Scientist: The target is the DUF523 domain-containing protein from Bacteria.
Target sequence: MYLVSACLLGLKTRFDGSKAALSGATTVPLEELIPVCPEQLGGLSTPRLPSEIQGGRGEDVLKGTAPVLNSAGEDVTGYFLQGAEAVLYLAGLYKVKAAYLKDGSPSCGSCYTYDGTFSGRRFPGGTGVTAALLRKNGIPVFNEHDLFFRCSAADTKSRRKIT
Starting binder sequence: GFHLYMSFYRKLIRSNNKANRMLKKKGVSKKKRSKLADETLDLFDRRVAKAKKEKGGELTEEEYEEIYRETRKELLKKAEKLANQ
Every structure and every binding effect discussed here is a computational prediction, not a measurement. The starting design is the first baseline. What does the variant F2Y do, near the start of the binder's helix 1?

Colleague: F2Y is a poorer predicted binder, so the baseline stays as it is. The binder's F2 lies against target residues E85, L88 and Y89, whereas Y2 keeps only a slight contact with E85. The replacement adds a hydroxyl to the same ring, so a likely reason is that this spot suits a plain aromatic side chain better than one with a polar group.

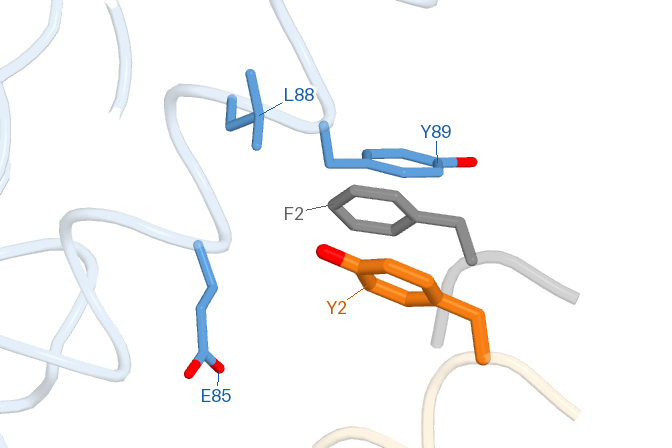
Close-up of F2Y, with the old side chain in gray, the new one in orange and target residues E85, L88 and Y89 in blue. These views use one predicted model apiece and draw its polar contacts as dashes; the discussion ignores those that don't recur across predictions.

Scientist: Next is a double variant, R10Q + K30R, with one replacement on helix 1 and one on helix 2. How does it compare?

Colleague: It is strongly disfavored by the calculation, and neither replacement is kept. In the baseline, R10 rests on target L81 and Q82 and forms a salt bridge with target E85, while K30 only grazes target G55. In the variant, neither residue gets a reliable modelled position. Glutamine has no charge to pair with E85, which may account for part of the loss. K30R preserves the positive charge, but the two changes come together, so the cost can't be divided between them.

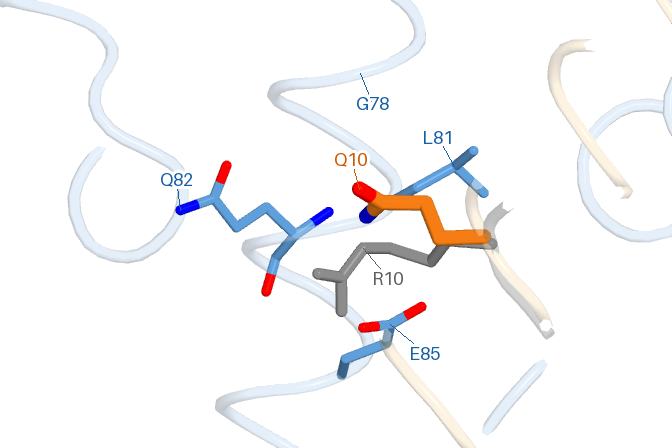
Close-up of R10Q, with target residues G78, L81, Q82 and E85.

Scientist: What about N20S, further along helix 1?

Colleague: N20S is predicted to weaken binding, and the baseline is unchanged. N20 sits against target T65, while S20 makes only light contact with target G64 and T65. Elsewhere, the side chain of the binder's N17 picks up an H-bond to the backbone of G64, yet the overall prediction is still poorer. Serine is shorter than asparagine, so it probably fills less of the space beside T65.

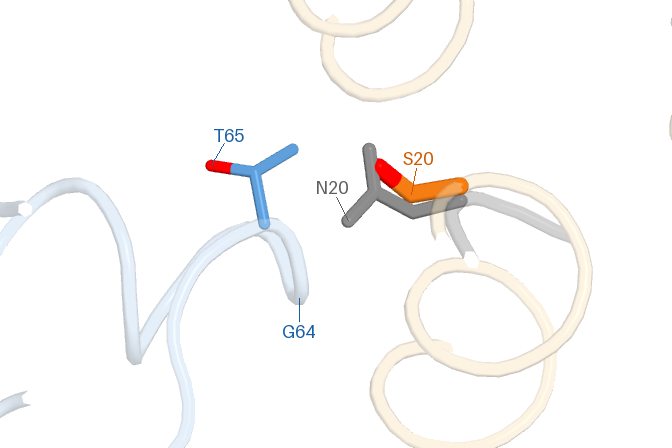
Close-up of N20S, with target residues G64 and T65.

Scientist: Now N17T + A37Y, which pairs a helix 1 position with one on helix 2.

Colleague: The modelled interaction gets much weaker, so N17 and A37 both remain. N17 contacts target G64 and shares a backbone-to-backbone H-bond with it, and A37 rests on target K63. The model places neither T17 nor Y37 with any confidence. Tyrosine is far larger than alanine, and crowding near K63 is one possible cause. The threonine could matter just as much, because nothing here tests the two apart.

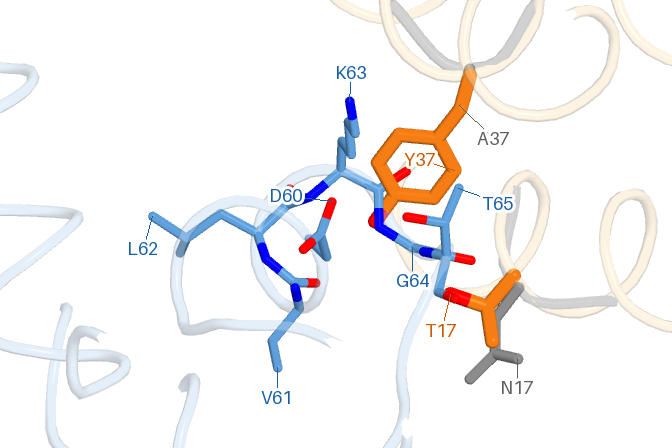
Close-up of N17T + A37Y laid onto the earlier design's pose, with target residues D60, V61, L62, K63, G64 and T65.

Scientist: I13M swaps one hydrophobic side chain for another on helix 1. Does that matter?

Colleague: It matters a great deal: I13M is far inferior by the score, and the baseline keeps its isoleucine. I13 nestles against target L62 and L81, but the model can't settle on a dependable placement for M13. Since both side chains are hydrophobic, greasiness alone doesn't seem to be enough. The compact, branched shape of isoleucine may suit these two leucines better than a longer, more flexible chain.

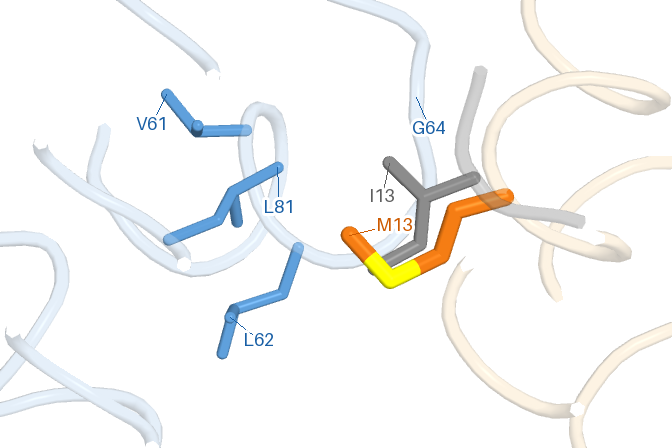
Close-up of I13M, with target residues V61, L62, G64 and L81.

Scientist: Next, N16K + S34A, on helices 1 and 2.

Colleague: This pair is predicted to weaken binding severely, and the baseline doesn't change. The side chain of N16 forms an H-bond to the backbone of target K63, and S34 forms an H-bond to K63 as well. With both replaced, neither position can be read reliably. Alanine's side chain can't form an H-bond, and the new lysine brings a positive charge close to another one, so either change could plausibly hurt. Their separate shares are unknown.

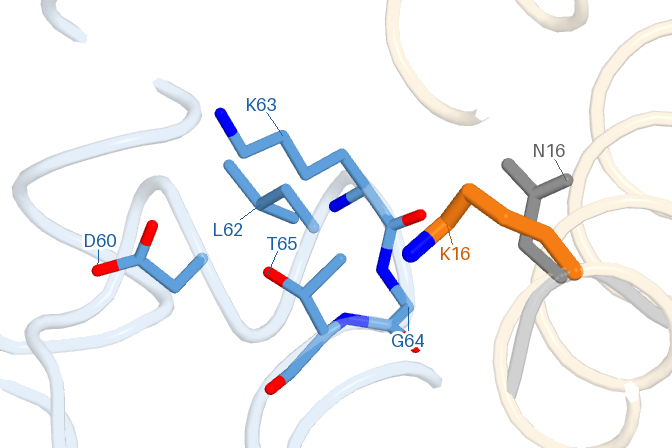
Close-up of N16K laid onto the earlier design's pose, with target residues D60, L62, K63, G64 and T65.

Scientist: S34T alone keeps a hydroxyl on helix 2. Is that enough?

Colleague: No, S34T is a poorer predicted binder, and S34 stays in the baseline. Serine's H-bond to target K63 is missing from the model of the variant, where T34 has only faint contact with K63 and target T65. Threonine differs by one extra methyl group, so the added bulk may keep the hydroxyl from being used in the same way.

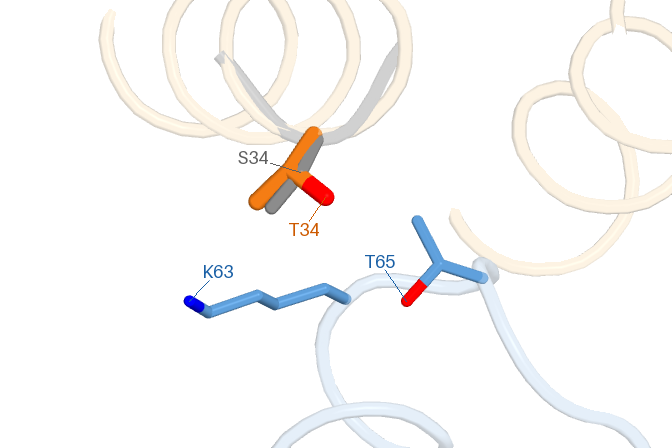
Close-up of S34T, with target residues K63 and T65.

Scientist: Back to position 2, with F2L this time.

Colleague: F2L is heavily disfavored by the calculation, and the baseline retains F2. The phenylalanine touches target E85, L88 and Y89, but L2 has only a marginal contact with E85. The binder's N16 gains contact with target G64, which doesn't rescue the prediction. Leucine is hydrophobic but smaller and has no ring. Taken with F2Y, this suggests that the site favors an aromatic side chain without a polar group.

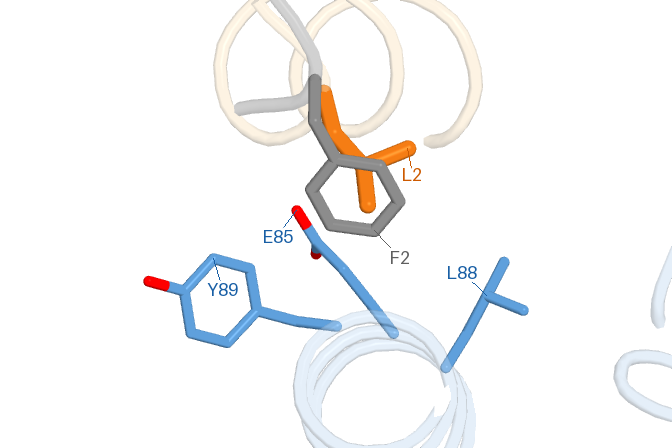
Close-up of F2L, with target residues E85, L88 and Y89.

Scientist: Then Y9R + L43E, again one replacement on helix 1 and one on helix 2.

Colleague: This variant is superior by the score, so both replacements are carried forward into a new baseline. The contacts at the two positions don't explain why. Y9 has an H-bond to target K136, while R9 ends up near K136 with the same charge, which is not normally helpful. Neither L43 nor E43 has a lasting contact with the target.

Other binder residues shift too. R10 now also rests on target E85, N16 touches target G64, and the N20 side chain forms an H-bond to the backbone of target T65, while F2 loses its contact with E85. Those gains may contribute, but this variant can't say which replacement matters.

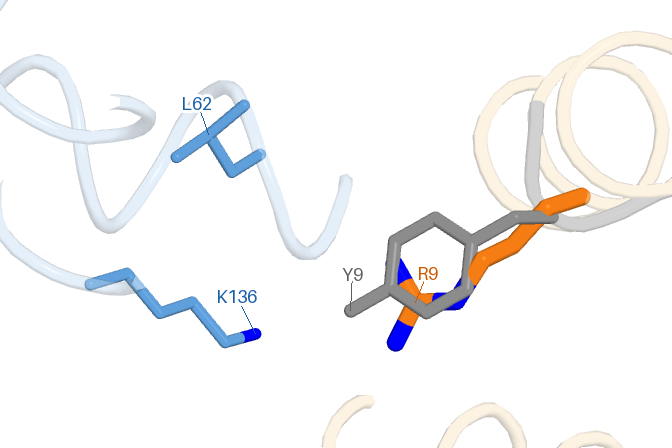
Close-up of Y9R, with target residues L62 and K136.

Scientist: On that new baseline, what does N17L do?

Colleague: The modelled interaction gets stronger, and L17 joins the baseline. Both side chains touch target G64, and the backbone H-bond between position 17 and G64 is preserved. What L17 adds is contact with target A66, P67 and T77. The likely reason is that a larger, hydrophobic side chain covers more of this surface than asparagine does.

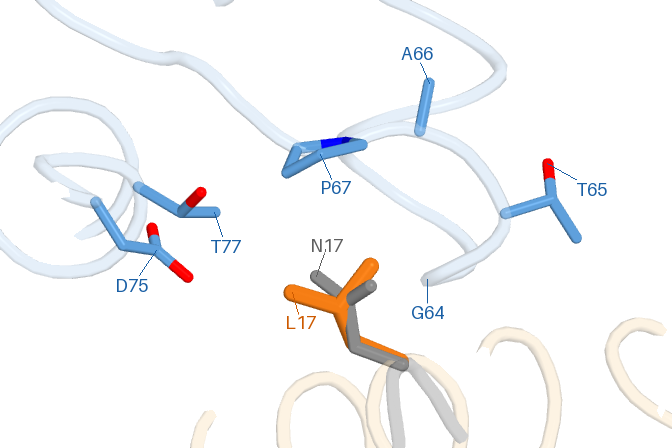
Close-up of N17L, with target residues G64, T65, A66, P67, D75 and T77.

Scientist: Would an aromatic ring do better there? The variant is L17F.

Colleague: L17F makes no real difference to the prediction, so the baseline keeps L17. F17 has the same backbone H-bond to target G64 and the same contacts with G64, A66, P67 and T77. Around it, however, I13 loses its contact with target L81, N16 loses its contact with G64, and N20 loses its H-bond to the backbone of target T65. The ring's extra size seems to bring no new contact of its own.

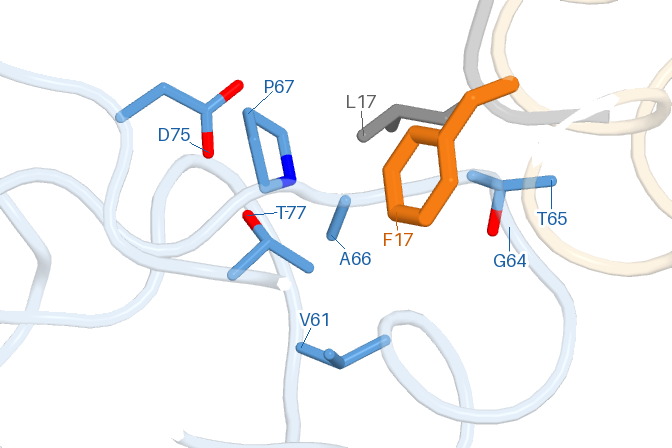
Close-up of L17F, with target residues V61, G64, T65, A66, P67, D75 and T77.

Scientist: E74R reverses a charge on helix 3. Does it register?

Colleague: Hardly: the two designs come out level, and E74 stays. Neither the glutamate nor the arginine has a lasting contact with the target. An effect close to zero is what one would expect from a position away from the interface.

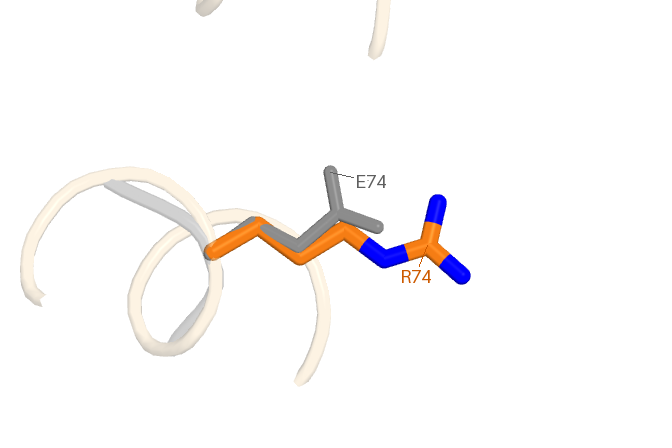
Close-up of E74R, with no target residue close enough to be drawn.

Scientist: And R14M, which removes a charge from helix 1?

Colleague: R14M is a better predicted binder, and M14 enters the baseline. R14 does little more than brush target G78, whereas M14 settles against target T77. An uncharged, flexible hydrophobic side chain probably makes closer use of this patch than a charged arginine with no partner there.

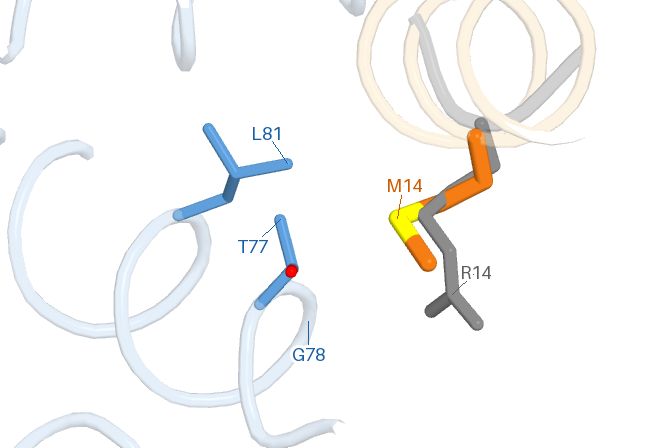
Close-up of R14M, with target residues T77, G78 and L81.

Scientist: Methionine could also go at position 34 on helix 2. How does S34M fare?

Colleague: It fares badly: S34M is predicted to weaken binding by a wide margin, and the baseline still has S34. The serine's H-bond to target K63 disappears, and M34 has only passing contact with target D60 and T65. Methionine is bulkier and has no hydroxyl, so it probably loses on both size and polarity.

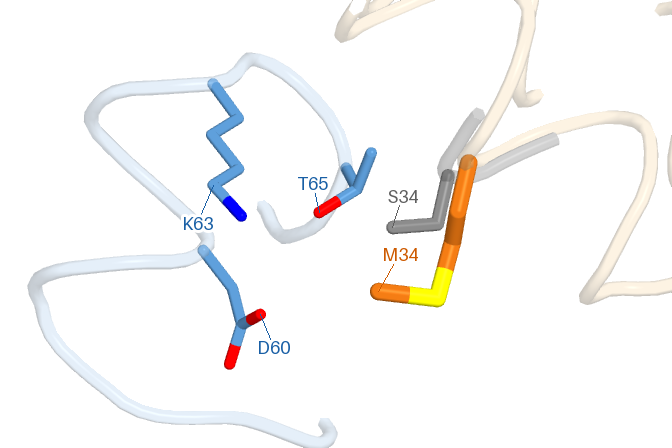
Close-up of S34M, with target residues D60, K63 and T65.

Scientist: What about N16Y, on helix 1?

Colleague: N16Y is much inferior by the score, so N16 is retained. In the baseline, the N16 side chain has an H-bond to the backbone of target K63 and also touches target G64. Y16 has no trustworthy modelled position, so its own contacts can't be described. Tyrosine can form H-bonds too, which makes its much greater size the likelier problem.

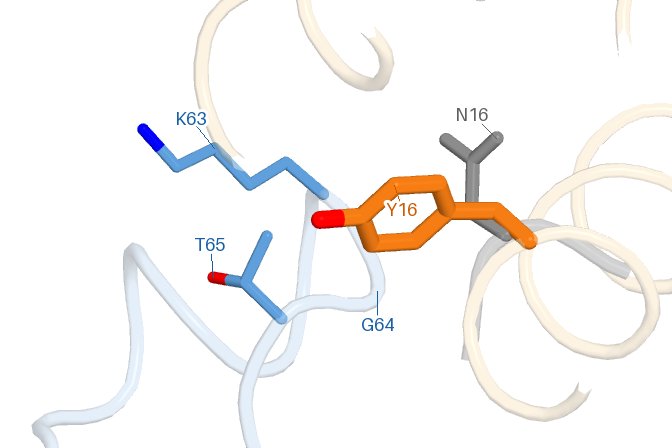
Close-up of N16Y laid onto the earlier design's pose, with target residues K63, G64 and T65.

Scientist: Position 17 again, now with a polar side chain: L17Q.

Colleague: The calculation sees L17Q and the baseline as roughly equal, and L17 stays. Q17 retains the backbone H-bond to target G64 and the contacts with G64 and P67. It no longer rests on target A66 and T77 as leucine does, but it forms H-bonds to target D75 and T77. The new polar interactions may roughly offset the lost hydrophobic contact.

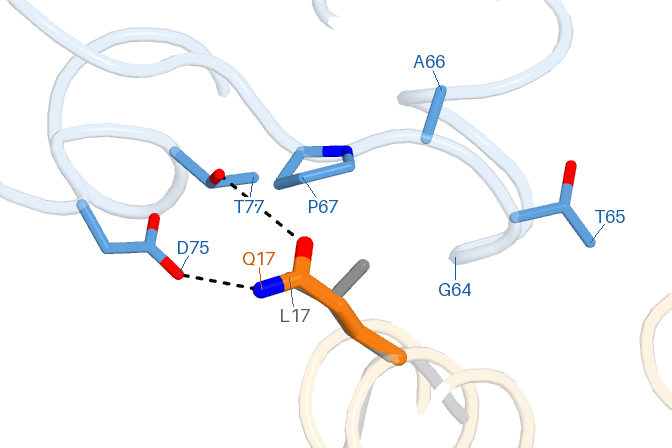
Close-up of L17Q, with target residues G64, T65, A66, P67, D75 and T77.

Scientist: R9Y puts the original tyrosine back at position 9 and leaves E43 in place. What happens?

Colleague: R9Y is disfavored by the calculation, so the baseline keeps R9. This comparison isolates position 9 and shows a predicted preference for arginine over tyrosine in this background. The contacts still give no clear reason. R9 sits near the like-charged target K136, while Y9 lightly touches target L62 and K136. With Y9, F2 regains contact with target E85 and R10 loses its packing there.

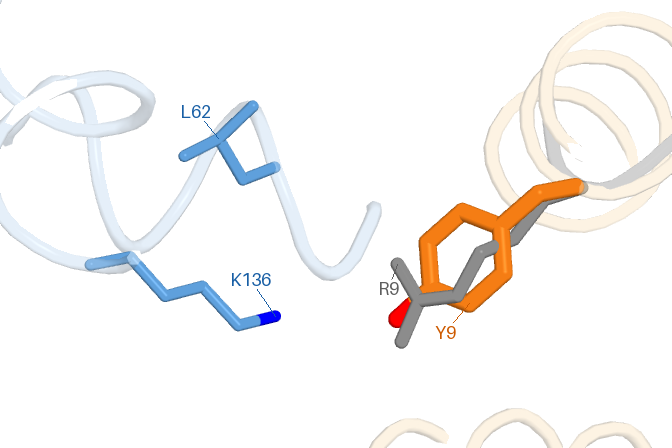
Close-up of R9Y, with target residues L62 and K136.

Scientist: And E66K, on helix 3?

Colleague: E66K leaves the prediction essentially where it was, and E66 is kept. Neither side chain has a lasting contact with the target, so even a full reversal of charge has nothing nearby to act on.

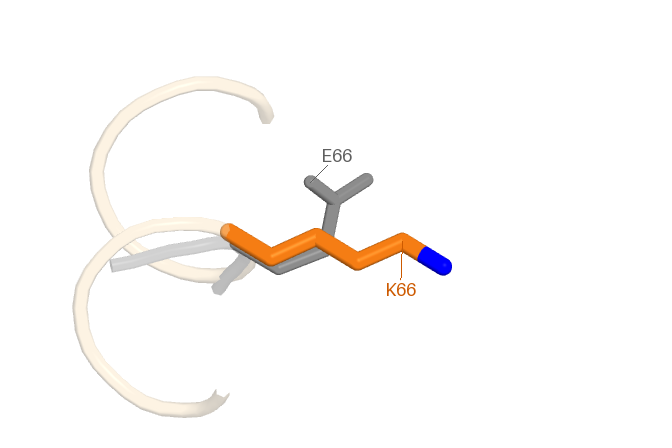
Close-up of E66K, with no target residue close enough to be drawn.

Scientist: Which design is the overall best, then?

Colleague: It is the baseline carrying Y9R + L43E + N17L + R14M, and its predicted improvement over the starting design is large.
Final binder sequence: GFHLYMSFRRKLIMSNLKANRMLKKKGVSKKKRSKLADETLDEFDRRVAKAKKEKGGELTEEEYEEIYRETRKELLKKAEKLANQ

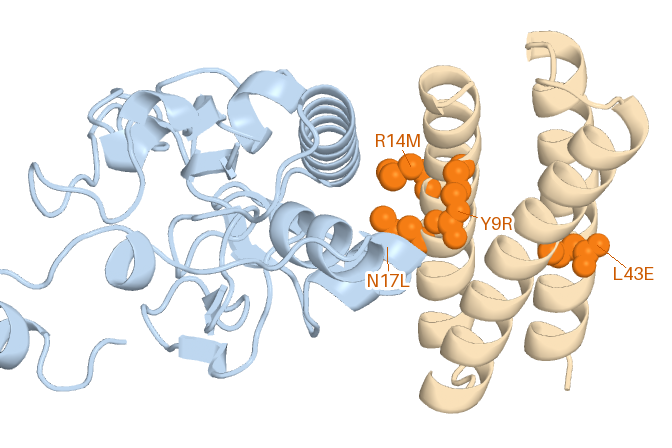
The whole final complex, with the target in pale blue, the binder in pale orange and the side chains that differ from the start as orange spheres.

Scientist: What does this target want from a binder?

Colleague: The predictions favor a helix 1 that carries most of the interface, with helix 2 supporting it around target K63. At position 2, they favor phenylalanine against target L88 and Y89; a hydroxyl on the ring or a smaller leucine is poorer. At position 13, they favor isoleucine between target L62 and L81, and methionine is no substitute.

Position 17 wants reach. Leucine, phenylalanine and glutamine come out about level, and all three extend to target P67 and T77, while leucine improves on the shorter asparagine. At position 14, methionine against T77 is favored over arginine.

Polar contacts need side chains of the right size. Asparagine suits position 16, where it bonds to the backbone of K63, and tyrosine is far too disruptive. Asparagine also beats serine at position 20, beside target T65. Position 34 favors serine, since even threonine loses the H-bond to K63.

As for charge, R10 pairs with target E85 and D38 with K63. Losing R10 coincides with a large drop, though K30R is changed at the same time, and D38 is never tested. Arginine is favored over tyrosine at position 9 for reasons the contacts don't show, and the effect of L43E alone remains unknown.

The main things to avoid are bulk at positions 16 and 34 and swaps at positions 2 and 13 that match only in hydrophobicity. Changes at positions 66 and 74, away from the target, are predicted to do little either way.